# Minibinder substitutions on an aromatic surface of an archaeal dUTPase

The binder covered a patch of strands and loops where tryptophan and tyrosine side chains lay among arginines and acidic residues. This surface belongs to the probable deoxyuridine 5'-triphosphate nucleotidohydrolase of Archaeoglobus fulgidus. All structures and binding outcomes described here were computed, not measured.

Target sequence: MAVLSGDEIRKLIQKEGLIRDYVDLETQIQPNGFDCTLRSVYRLRGCGRVDFDNSRRELPELEEVEFRDWVYLPKGVYRAKLNEVVRLGNDIMAIARPRSTLIRCGANVLTAVWDAGYEGRSEVSIVVHNDYGIWLSRNARIIQLVFIRLSSPTKGYEGVYKGENIDS

Starting minibinder, 87 residues: MEFKTESGKVFSEEEIEELLEKMVKEGYAKNLIKLIEKGNKEMIRDNLNQALYNLIGAKEGDEIKEEELTKEKLEKIKEELEKLQKQ

In the starting model, the binder's second helix lay against target Y72, P74, D131 and Y132, while its third covered target E66 to R68, W70 and W135. Binder E26, in the first helix, formed salt bridges with target R43 and R45.

## 1. K30Y/K34Y/Q50P/N54E

K30Y/K34Y/Q50P/N54E left predicted affinity about the same. Both tyrosines kept the lysines' contact with target Y132, but the salt bridge to target D131 disappeared. In the third helix, hydrogen bonds to the target backbone at W70 and E66 were lost, while binder E54 gained one at target Y72. Gains and losses may have cancelled, and the starting design was retained.

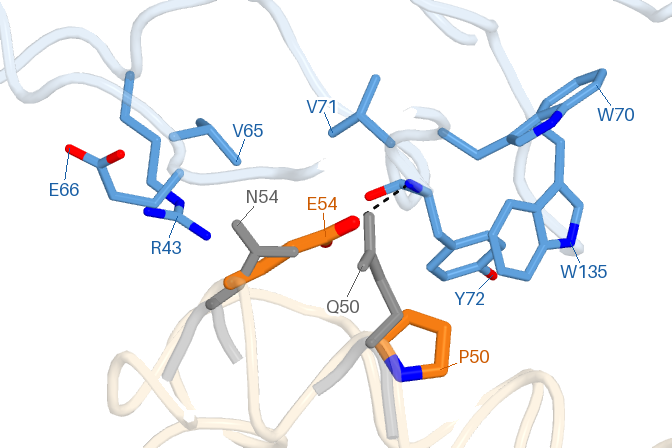
N54E and Q50P near target E66, W70, Y72 and W135, with old side chains gray, new ones orange and target residues blue. These views use one predicted model apiece and draw its polar contacts as dashes; the description keeps to bonds found in a majority of the models.

## 2. E26L/L55W

E26L/L55W was predicted to destabilize the complex greatly and was dropped. Binder E26 had paired with target R43 and R45, and binder L55 had only grazed target R43. The variant could not be placed reliably. Lost charge pairing or crowding by tryptophan could have been responsible.

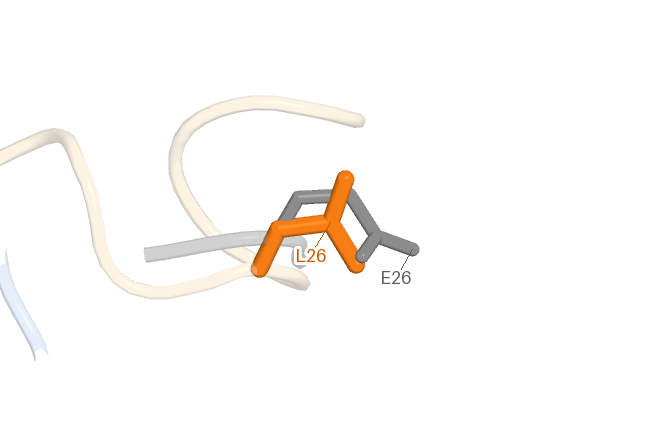
E26L, with the old binder laid onto the new pose and no target residue near enough to draw.

## 3. N47A

With N47A, the modelled interaction got weaker, so the starting design stayed. Binder N47, in the third helix, had made only marginal contact with target Y72 and W135. The alanine variant had no dependable binding arrangement, and those faint contacts did not explain the decline.

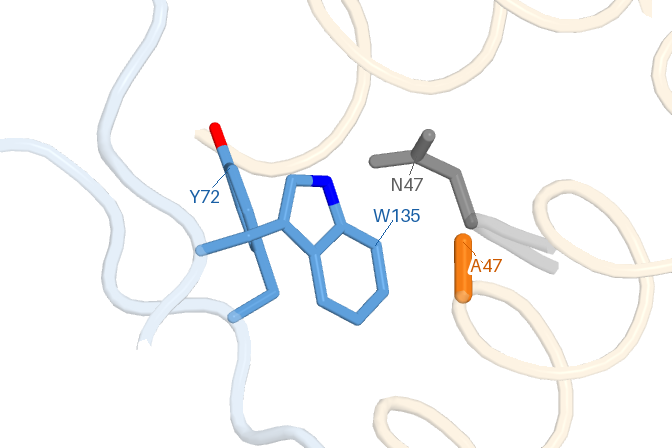
N47A beside target Y72 and W135.

## 4. G27W/K59S

G27W/K59S made no appreciable difference to predicted affinity and was not kept. In the binder's loops, W27 reached target K75, while position 59 lost its backbone hydrogen bond to target R68. Binder E26 lost both salt bridges, but binder Y53 and N54 gained hydrogen bonds, suggesting that those bridges could be traded for other contacts.

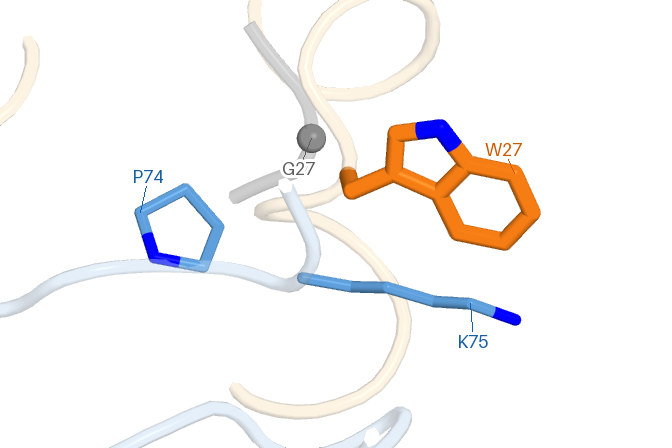
G27W beside target P74 and K75.

## 5. N54A

Predicted affinity increased with N54A, which became the best design so far. This third-helix position gave up its hydrogen bond to the backbone of target E66. Binder Q50, one turn away, took over that partner and also settled against target Y72. The smaller alanine may have helped by letting the glutamine reposition.

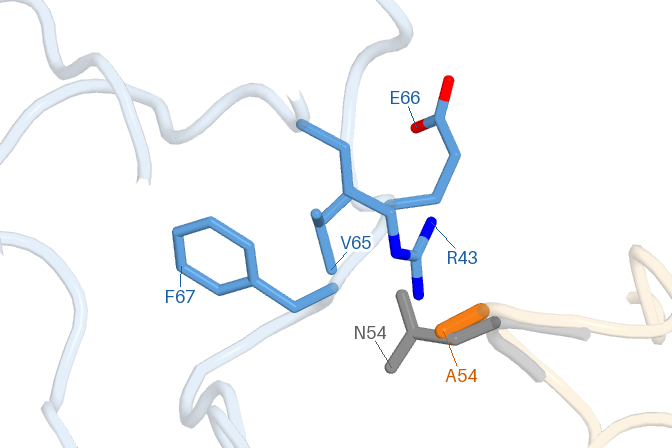
N54A near target R43, V65, E66 and F67.

## 6. N31V

Adding N31V made the modelled interaction much weaker, and it was discarded. Binder N31, in the second helix, had rested against target Y72 and Y132; with valine, no trustworthy placement emerged. Valine branches close to the backbone, which may have suited neither the helix nor the space beside these rings.

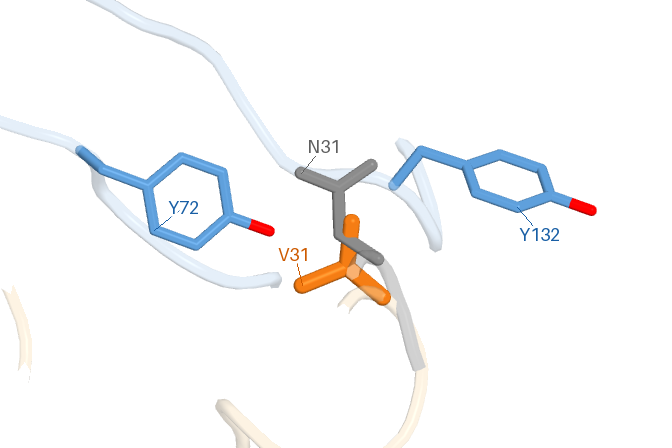
N31V beside target Y72 and Y132.

## 7. K4E

K4E decreased predicted affinity, leaving N54A as the best design so far. Neither residue at this position in the binder's first strand touched the target consistently. Binder Q50 lost its newly acquired contacts, and binder N47 lost contact with target W135. How the charge reversal produced these indirect effects was unclear.

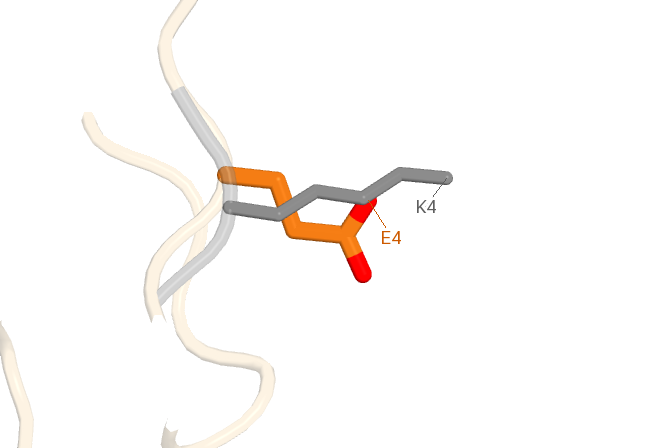
K4E, with no target residue within drawing range.

## 8. N31G/M43F/N47A/A54N

N31G/M43F/N47A/A54N was predicted to stabilize the complex and became the best design so far. Binder G31 only brushed the target tyrosines that asparagine had leaned on. Binder F43 sat against target W135, which methionine had scarcely reached, alongside binder A47 and L35. The restored N54 again bonded to the backbone of target E66, and binder Q50 switched to that of target Y72.

A more hydrophobic setting for the target tryptophan plausibly helped, although no substitution could be credited alone. Both A47 and N54 had been the less favored option in single comparisons, so their effects were either outweighed or dependent on context.

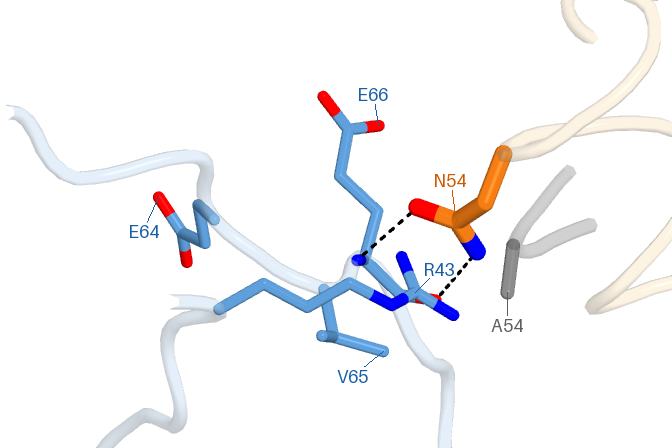
A54N near target R43, E64, V65 and E66.

## 9. K30R/A47L/Q50F/Y53N

Predicted affinity fell sharply with K30R/A47L/Q50F/Y53N, which was not carried forward. Binder R30 kept the salt bridge to target D131 but approached the positive charge of target K75. Binder L47 contacted target Y72 instead of W135, and binder F50 met both rings but could not make glutamine's hydrogen bond to the target backbone. Position 53 had no persistent contact before or after. Repulsion and a lost polar anchor may have outweighed the added hydrophobic contact.

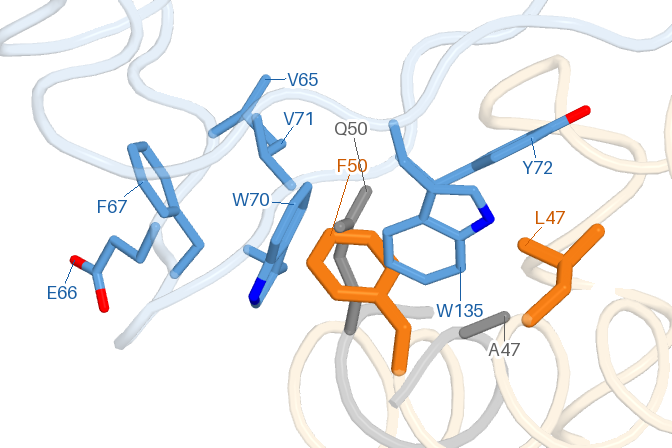
Q50F and A47L near target V71, Y72 and W135.

## 10. G27W/G31I/Y53R/L55D

G27W/G31I/Y53R/L55D greatly weakened the modelled interaction and was set aside. Both binder glycines had lightly touched target Y72, binder L55 had skimmed target R43, and binder Y53 had lacked a steady partner. The variant's position on the target was uncertain. Isoleucine at 31 echoed the earlier branched valine, making crowding a possible cause, though not an isolated one.

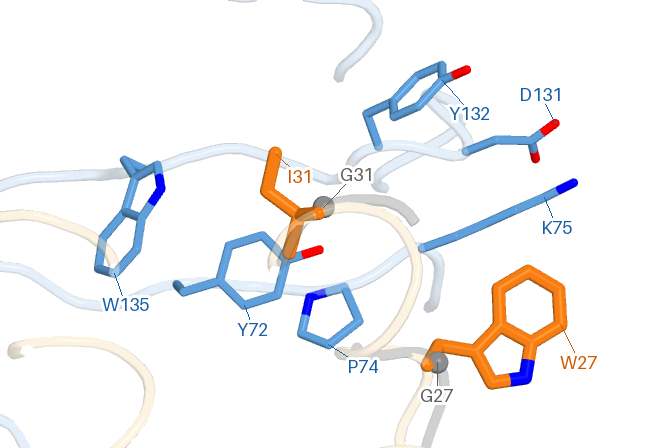
G27W and G31I near target Y72, P74, K75 and Y132.

## 11. G27M/Y28L/G31L/Q50M

G27M/Y28L/G31L/Q50M was predicted to be strongly destabilizing and was rejected. It replaced both binder glycines near target Y72, removed the ring that binder Y28 had laid against target Y72 and P74, and took away binder Q50's hydrogen-bonding amide. No reliable arrangement remained to show which change mattered most.

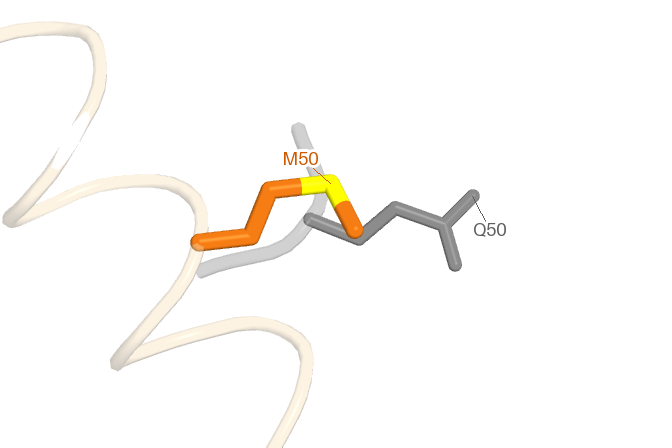
Q50M, with the old binder superimposed on the new pose and no target residue close enough to show.

## 12. L35E/D46Y

The modelled interaction got stronger with L35E/D46Y, making it the best design so far. Both original residues had rested against target W135. Binder E35, in the second helix, now hydrogen-bonded to it, presumably through the indole NH. Binder Y46, in the third, spread across target D69, W70 and W135 and hydrogen-bonded to that aspartate. The backbone of binder G31 also gained a hydrogen bond to target Y72. Tyrosine's ring and hydroxyl seemed suited to this aromatic and acidic patch, but either substitution could have driven the gain.

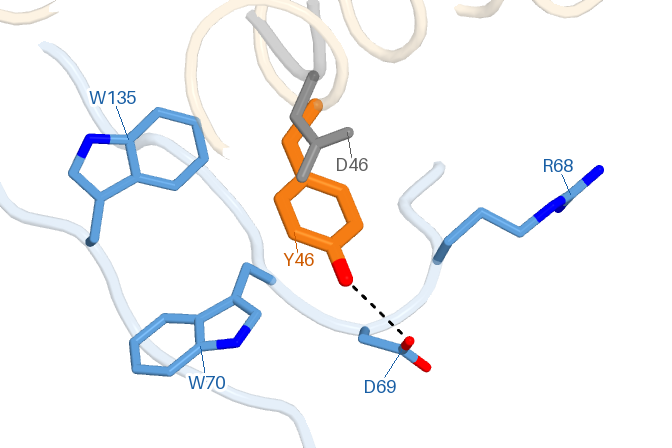
D46Y beside target R68, D69, W70 and W135.

## 13. F43P/Y46L/N54A/I56P

A large decrease in predicted affinity followed F43P/Y46L/N54A/I56P, which was not kept. It removed both binder rings covering target W70 and W135, along with the amide bonded to the backbone of target E66. Binder I56 had made no lasting contact, but two prolines could have disrupted the third helix. Without a credible placement, distortion could not be separated from lost contacts.

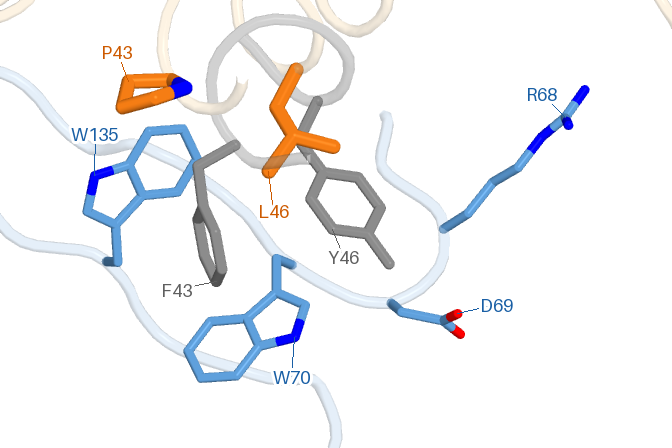
Y46L and F43P near target D69, W70 and W135.

## 14. G31L/F43Y/Q50Y/E63W

G31L/F43Y/Q50Y/E63W was predicted to destabilize the complex severely and was discarded. Binder G31 and Q50 had hydrogen-bonded with target Y72, binder F43 had covered both target tryptophans, and binder E63, in a loop, had formed a salt bridge with target R68. The new contacts could not be established. Every replacement was larger, so crowding may have compounded the loss of polar partners.

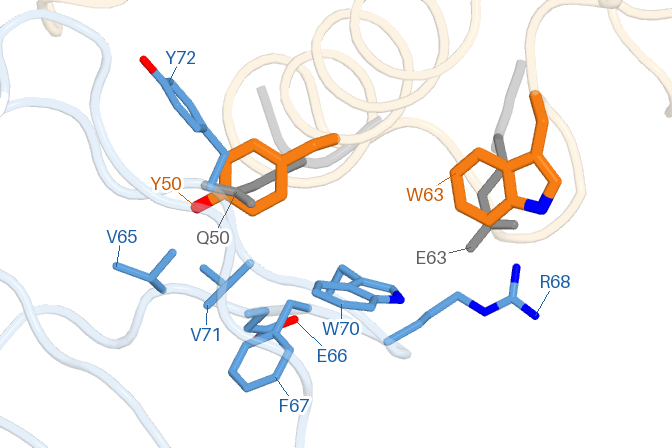
Q50Y and E63W near target V65, R68, V71 and Y72.

## The resulting design and what the target favors

Variant 12 was the best overall, with far higher predicted affinity than the start. It carried N31G/L35E/M43F/D46Y/N47A.

Final sequence: MEFKTESGKVFSEEEIEELLEKMVKEGYAKGLIKEIEKGNKEFIRYALNQALYNLIGAKEGDEIKEEELTKEKLEKIKEELEKLQKQ

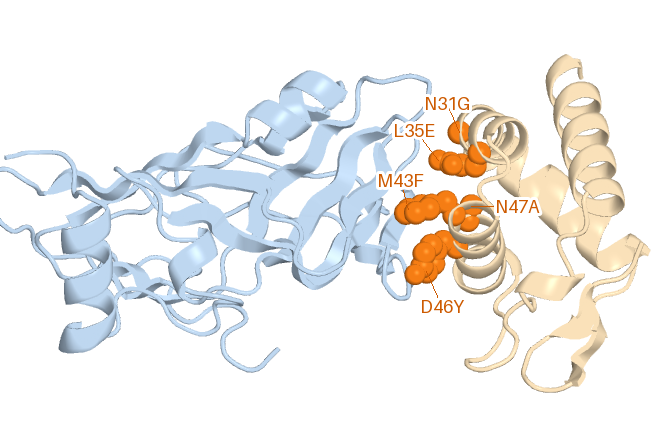
The whole final complex, with the target pale blue, the binder pale orange and side chains that differ from the start as orange spheres.

The predictions favored surrounding target W135 with aromatic side chains at binder positions 43 and 46, a small alanine at 47 and a hydrogen-bond acceptor at 35. These arrived in combinations, and alanine at 47 was unfavorable alone. Binder Q50 and N54 supplied amides for the target backbone, although alanine at 54 was preferred in one earlier setting.

Around this center, the confidently modelled interface placed binder Y28 against target Y72 and P74, binder K34 against target Y132, and binder Y53 against target E66 and R68. Glycine at binder position 31 offered its backbone to target Y72. Binder E26, K30 and E63 complemented the charges of target R43, D131 and R68, respectively.

The predictions argued against branched hydrophobic residues at binder position 31, most directly valine. With less certainty, because the evidence came from combined substitutions, they also disfavored bulky replacements for binder Q50, replacing binder L55 with tryptophan or aspartate, and prolines at binder positions 43 and 56.